Student: The target is a DUF1795 domain-containing protein from a Planctomycetaceae bacterium.

Target sequence: MQRYKNHGIAFQYPEDWMLEEENNEGDTTITVTDGETSFWSLHLMRERPQVEEVIEEIETAFKGEYDEVDVERSIKQLARREAEAREISFVCLELVNTAFVRVFRTGRFTVMILCQATDHELEDARANFEAIADSLDVDLDGDILIS

Starting binder: NRPEPLAVRRRPSPLGAEVSVVLRRLAPDRFMLQLPIRFESGSEVFLTAIPTRREKLAAARARVARQ

Folding the sequences together gives this model.
């Protein structure tokens, strides 16, 4: 596993995956890809939009582009906190795809995680997504606004 | 990265973001059909990124051209 640490977050990702980082007006987007059909991305939103607002934007975008969208809603543990989670199935170019959304809010950022894989690679991709997510840590200074 | 897209369709989101459908060439024989969302901050993330092979390129272009 390779390690990323910056902007108050840290995570590990597979040795053969590539990482790109983009910074724009205090927001940060980090994307790791296997060079094939899978990616995992993390977006730090400095304006700290509400979790429901972010989720609604994402669901609206999927439903607006794809005719057959199936959304499964849940709550997942991520970086020692609860995150709103969506599992979104859709078909594009005759391929079944699954996207995974996780959103939670800290004292510094709203964190949005987006990852996606085709049906053919989903089993291996899910294992990698879970390993990355399990390694995710968020700086506690950003979470302790009340104490 | 900044490669020019082969095709783009843009639409505003009701919540103030902008969603696009983008067909992009990553290499001479590698293509990607992407669904970026751009927030008001100017930040952009991909909601989906689907590898597109050359034999599917016409279908990908047709998808971008949908209204």
């Amino acid at each position: 596993m390779q390690r990323y640490k910056n902007h108050g977050i840290a995570f590990q990702y597979p040795e053969d995956w590539m990482l790109e980082e983009e910074n724009n007006e205090g927001d940060t987007t980090i994307t790791v890809t296997d060079g094939e059909t899978s990616f995992w991305s993390l977006h730090l939103m400095r304006e700290r939009p509400q979790v429901e607002e972010v989720i609604e934007e994402i669901e609206t975008a999927f439903k607006g582009e794809y005719d057959e969208v199936d959304v499964e809603r849940s709550i997942k543990q991520l970086a020692r906190r609860e995150a709103e989670a969506r599992e979104i199935s859709f078909v594009c170019l005759e391929l079944v795809n699954t996207a995974f959304v996780r959103v939670f809010r800290t004292g510094r950022f709203t964190v949005m995680i987006l990852c996606q894989a085709t049906d053919h690679e989903l089993e291996d991709a899910r294992a990698n997504f879970e390993a990355i997510a399990d390694s995710l840590d968020v700086d506690l200074d950003g979470d302790i606004l009340i104490s | 990265n900044r490669p020019e897209p082969l095709a783009v369709r843009r639409r505003p989101s009701p919540l103030g973001a902008e969603v696009s459908v983008v067909l992009r060439r990553l290499a001479p024989d590698r293509f990607m059909l992407q669904l970026p969302i751009r927030f008001e901050s100017g930040s952009e993330v991909f909601l989906t990124a689907i590898p597109t092979r050359r034999e599917k390129l016409a279908a990908a272009r047709a998808r971008v051209a949908r209204q």

All structures and effects here are computed by a prediction model rather than measured.

What do the binder edits F39M and R66E do?

Tutor: They are predicted to impair binding greatly. In strand 3, binder F39 lies against target H43, M45 and M112. The pose shifts in the variant, and methionine meets target P49, E53, V54 and E57 instead. Binder R66 only grazes the target, so the lost ring is the likelier cause. The start remains the best design so far.

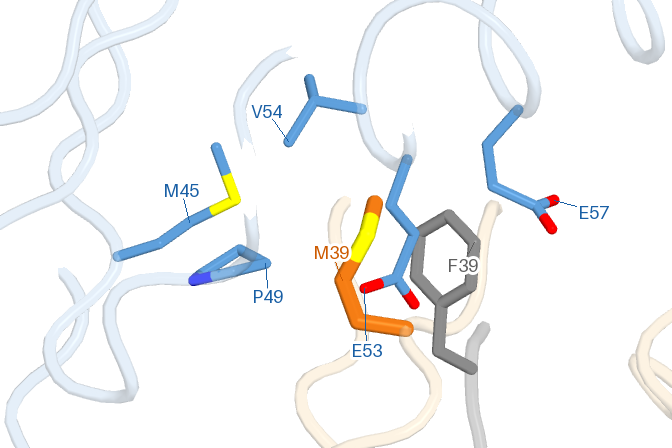
F39M near target M45, P49, E53, V54 and E57, with the old binder laid onto the new pose (old side chain gray, new orange, target blue). Here and below, any dashes link polar atoms that lie close in one sampled model; a bond that most other predictions lack is treated as absent in the text.

Student: What about S43P and T48L, in strand 4?

Tutor: This pair is predicted to impair binding. Binder T48 nestles among target F62, Y66 and F90 and hydrogen-bonds to Y66, whereas leucine contacts target F39 and Q116. Proline loses serine's hydrogen bond to target D27. Either missing hydroxyl could matter.

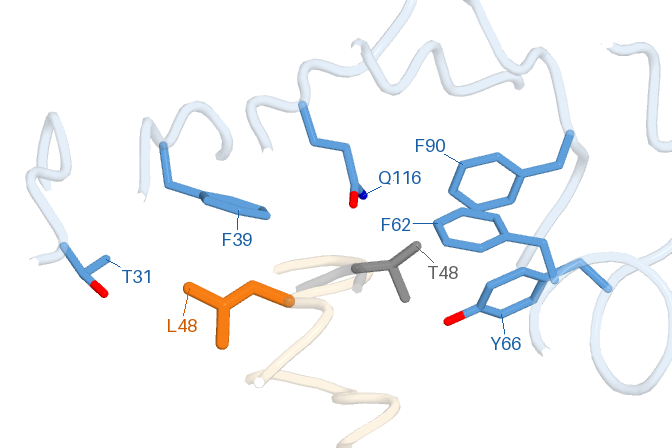
T48L with target F39, F62, Y66, F90 and Q116.

Student: And P51W with R63I?

Tutor: A large impairment of binding is predicted. In the binder's helix, R63 forms a salt bridge with target E65, which isoleucine cannot do; it rests on target L93 instead. Tryptophan only brushes target T37, where proline sat snugly.

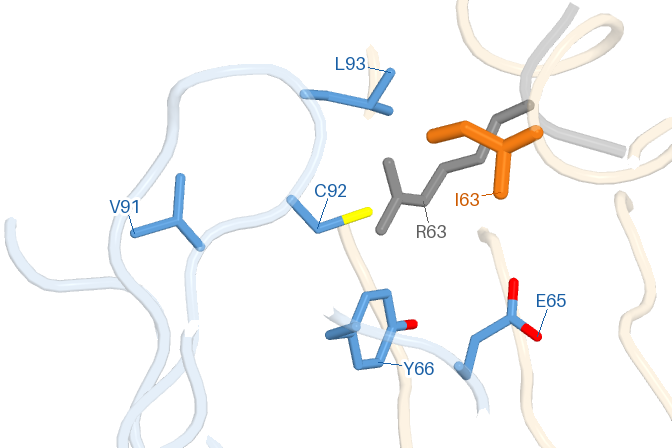
R63I with target E65, C92 and L93.

Student: How do A27R and A49R fare?

Tutor: They are predicted to impair binding severely. Binder A27, in strand 2, has no stable contact, while A49, in strand 4, touches target F39 and hydrogen-bonds through its backbone to target Q116. The variant cannot be placed reliably, so the cause is unclear.

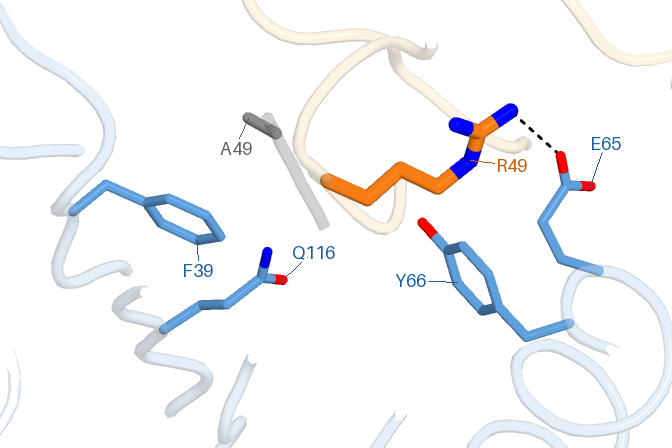
A49R with target F39, E65, Y66 and Q116.

Student: What happens with F39W, G42D and A59M?

Tutor: Binding is predicted to be heavily impaired, and the pose is uncertain. Tryptophan may fit poorly against target H43, M45 and M112, or aspartate may be unwelcome near target N24 on this acidic surface. Binder A59 only skims target L93.

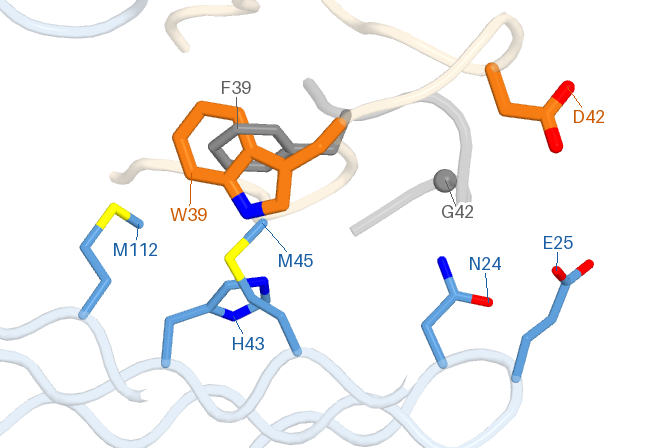
F39W and G42D, laid onto the earlier pose, with target N24, E25, H43, M45 and M112.

Student: And L15N with S43T?

Tutor: These are predicted to impair binding sharply, leaving no trustworthy pose. The binder's loop residue L15 lies along target E56 and E57, and asparagine offers less nonpolar surface for that. Threonine keeps a hydroxyl for target D27, though its branch might interfere.

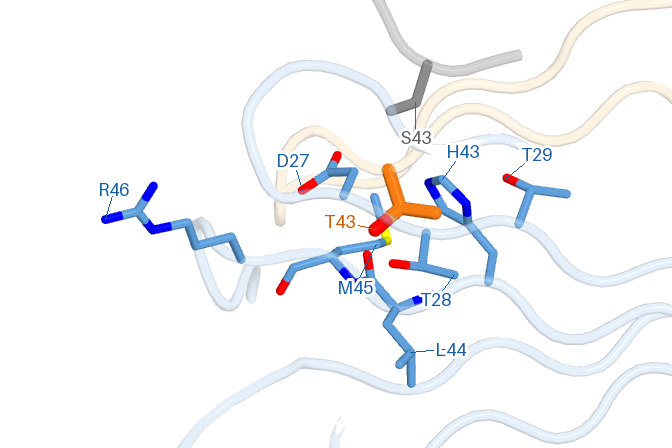
S43T, laid onto the earlier pose, with target D27, H43 and M45.

Student: What about R11S and S13K, in strand 1?

Tutor: The variant is predicted to impair binding greatly. Binder R11 hydrogen-bonds to the backbone of target G64, and binder S13 to target E57. Side-chain length may matter more than charge here, but no dependable pose supports that inference.

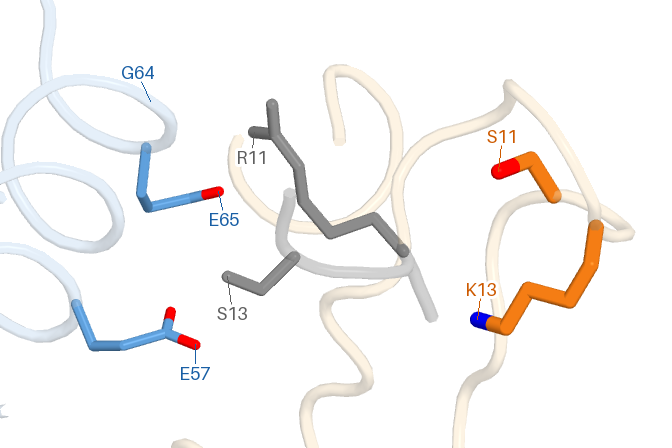
R11S and S13K, laid onto the earlier pose, with target E57, G64 and E65.

Student: And L35F, I50Q and R66Y?

Tutor: Together they are predicted to impair binding severely. Phenylalanine keeps leucine's contacts with target E65 and Y66. Glutamine gains a hydrogen bond to target N97 but gives up isoleucine's contact with target F90, perhaps a poor trade. Binder V19 and V21 also lose their hold on target A61 and E65.

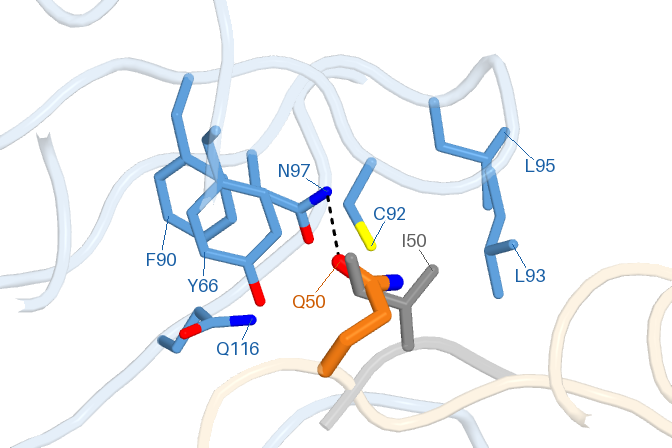
I50Q with target F90, C92 and N97.

Student: What if R66Y comes with L35N and L47F?

Tutor: Predicted binding is greatly impaired, with no clear placement. Binder L47, in strand 4, sits among hydrophobic target I58, F62 and L114, where a ring may be too bulky. Asparagine also replaces nonpolar surface facing target Y66.

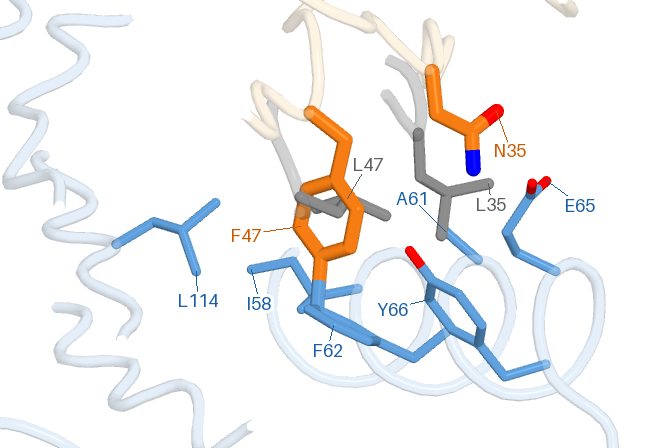
L47F and L35N with target I58, F62, Y66 and L114.

Student: How about L35T, G42Q and F46M?

Tutor: They are predicted to impair binding strongly, and the pose is unresolved. Binder G42 and F46 hardly reach the target, so suspicion falls on losing leucine against target E65 and Y66.

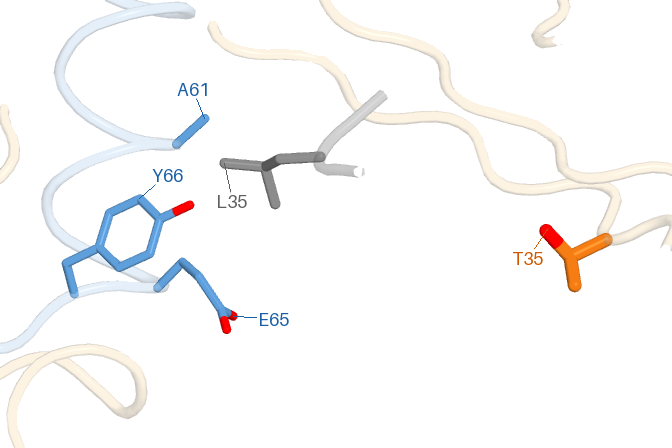
L35T, laid onto the earlier pose, with target A61, E65 and Y66.

Student: And E40R, A49R and A59E?

Tutor: This variant is predicted to improve binding and becomes the best design so far. Binder R49 keeps alanine's contacts with target F39 and Q116, suggesting that its earlier failure involved A27R. Binder E59 leans on target L93, despite the like charge of target E94 nearby. Binder R40, in a loop, has no lasting contact, though its charge may suit an acidic target. All three carry forward, and none can be credited alone.

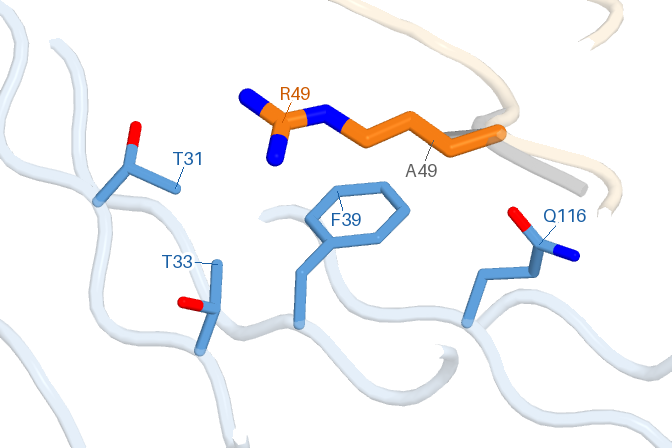
A49R with target T31, T33, F39 and Q116.

Student: On that design, what do G16M and L35N do?

Tutor: They are predicted to impair binding greatly, without a credible pose. Binder G16, in strand 2, only grazes target E57, although methionine could crowd it. Every replacement of binder L35 has accompanied a large setback, which suggests leucine suits target E65 and Y66.

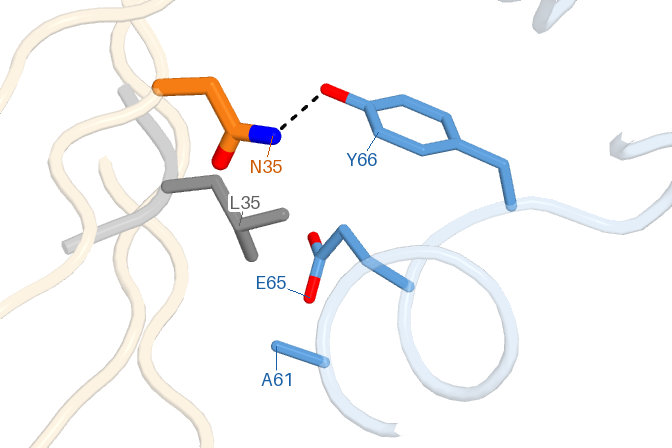
L35N with target A61, E65 and Y66.

Student: What about T48S and R63Q?

Tutor: Binding is predicted to stay about the same, so neither is kept. Serine loses threonine's packing against the aromatic rings but retains the hydrogen bond to target Y66. Glutamine loses the salt bridge yet still hydrogen-bonds to target E65. Preserving those polar links may be enough.

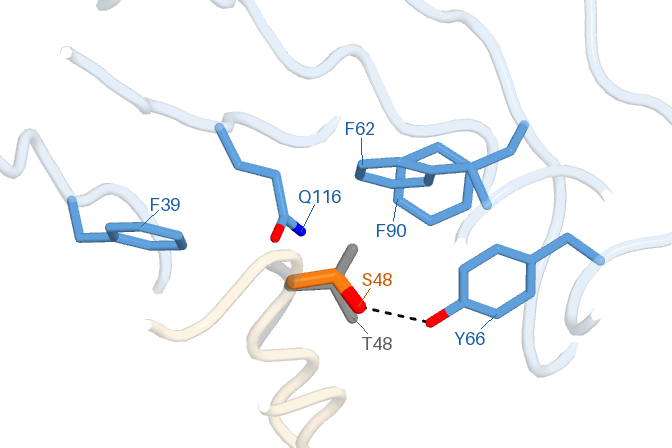
T48S with target F62, Y66 and F90.

Student: And S41H with I50M?

Tutor: A severe impairment of binding is predicted. The binder's loop residue S41 hydrogen-bonds to target D27, and binder I50 fits against target Y66, F90 and C92. Bulkier histidine or more flexible methionine could be responsible; the pose is too doubtful to tell.

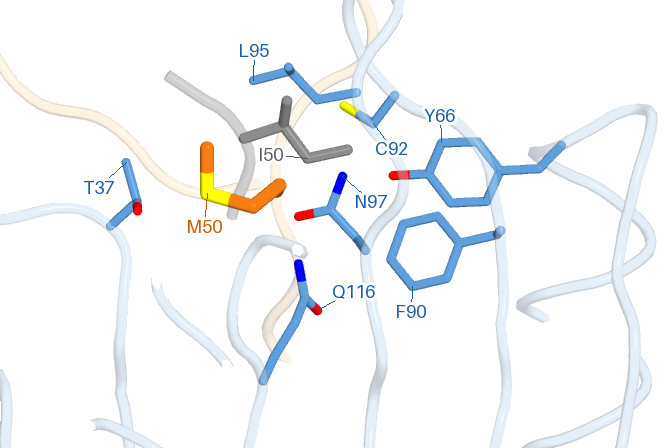
I50M with target Y66, F90 and C92.

Student: How do R9Q, V21W and S41I fare?

Tutor: They are predicted to impair binding heavily, with no reliable arrangement. Glutamine removes a charge paired with target E65, tryptophan adds bulk where valine touches that same residue, and isoleucine has no hydroxyl for target D27. Any could contribute.

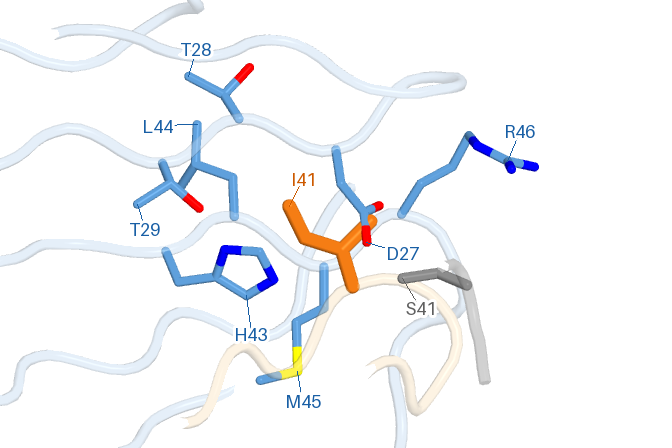
S41I, laid onto the earlier pose, with target D27, H43 and M45.

Student: What about R24S and T52F?

Tutor: These are predicted to improve binding, and both join the best design so far. In strand 4, phenylalanine contacts target L93 as threonine did, plausibly offering more hydrophobic surface. Binder position 24 makes no steady contact either way. Binder F39 also gains contacts with target V54 and E57, while binder S41 loses its bond to target D27, so the ring may not be the whole explanation.

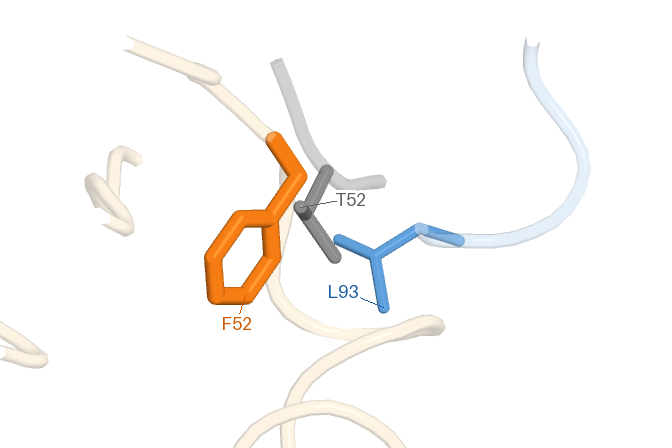
T52F with target L93.

Student: And A17Q with P51A?

Tutor: The pair is predicted to impair binding greatly. In strand 2, binder A17 nestles against target E57 and hydrogen-bonds to it through the binder backbone; glutamine bonds to E57's backbone instead. Alanine swaps proline's packing on target T37 for a backbone hydrogen bond. Binder S13, V19 and V21 each lose a contact, suggesting a disturbed fit along the target's helix.

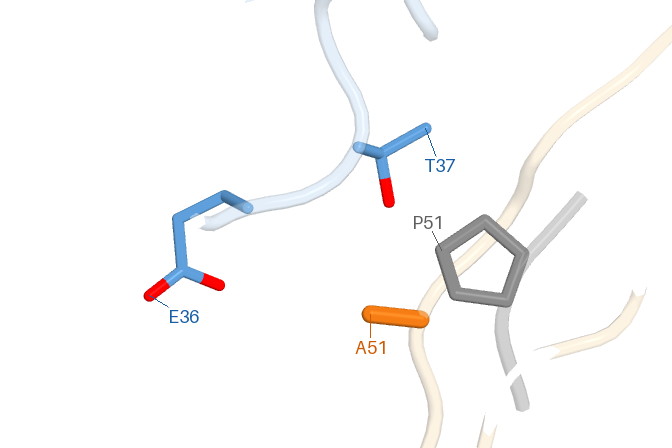
P51A with target E36 and T37.

Student: What do L15N, V21N and L33E do?

Tutor: Predicted binding is severely impaired, and no convincing pose emerges. These binder side chains lie against target E56 and E57, E65, and L93, respectively. Making them all polar probably sacrifices packing, since even glutamate has a nonpolar stem.

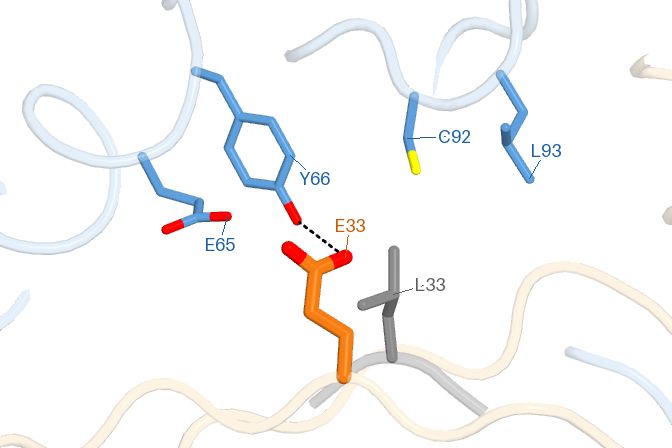
L33E with target E65, Y66, C92 and L93.

Student: And L15F, V45L and P51N?

Tutor: They are predicted to impair binding strongly. Phenylalanine scarcely reaches target E56 and E57. Leucine keeps target H43 and M112 and adds L114, while asparagine moves from target T37 to E36. Binder S13 loses its bond to target E57, and binder L35 its contact with target Y66, so the losses apparently outweigh the gains.

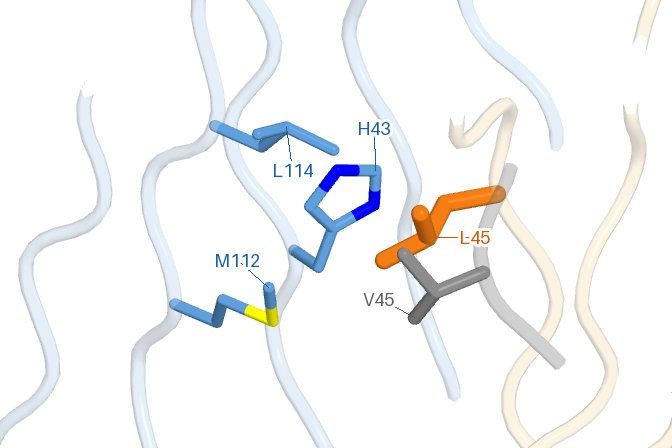
V45L with target H43, M112 and L114.

Student: Which design is best overall?

Tutor: The one carrying R24S, E40R, A49R, T52F and A59E. Together these are predicted to improve binding greatly over the start, with a confidently modelled interface.

Final binder: NRPEPLAVRRRPSPLGAEVSVVLSRLAPDRFMLQLPIRFRSGSEVFLTRIPFRREKLAEARARVARQ

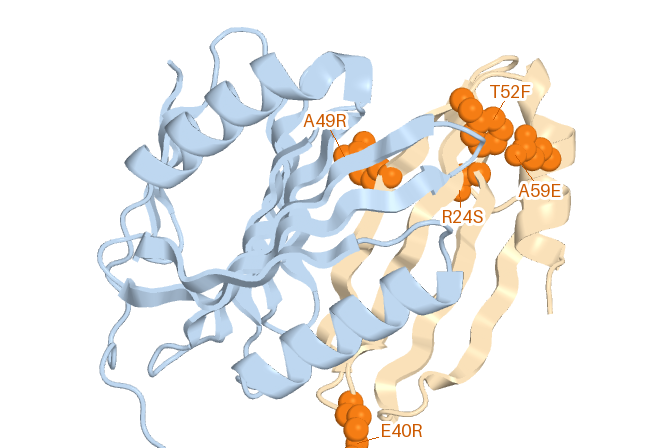
The final complex, with the target pale blue, the binder pale orange and the changed side chains as orange spheres.

Student: What does this target want from a binder?

Tutor: The predictions favor a hydrophobic strand face: binder L47 against target I58, F62 and L114, binder I50 against target F90 and C92, and binder F39 and V45 around target M45 and M112. They also favor nonpolar binder L15, A17, V19, V21 and L35 along the target's helix, and binder L33 and F52 on target L93.

Around that face, they favor small hydroxyl side chains at binder 13, 43 and 48, for target E57, D27 and Y66 respectively, and arginines at binder 9 and 63 for target E65, with glutamine tolerated at 63. Binder 49 bonds to target Q116 through its backbone and accepts alanine or arginine.

Because edits always came in groups, single-position lessons remain inferences. Still, the predictions favor keeping binder P51 and avoiding polar replacements at binder 15, 21, 33, 35 and 50, or extra bulk at 21, 39 and 47.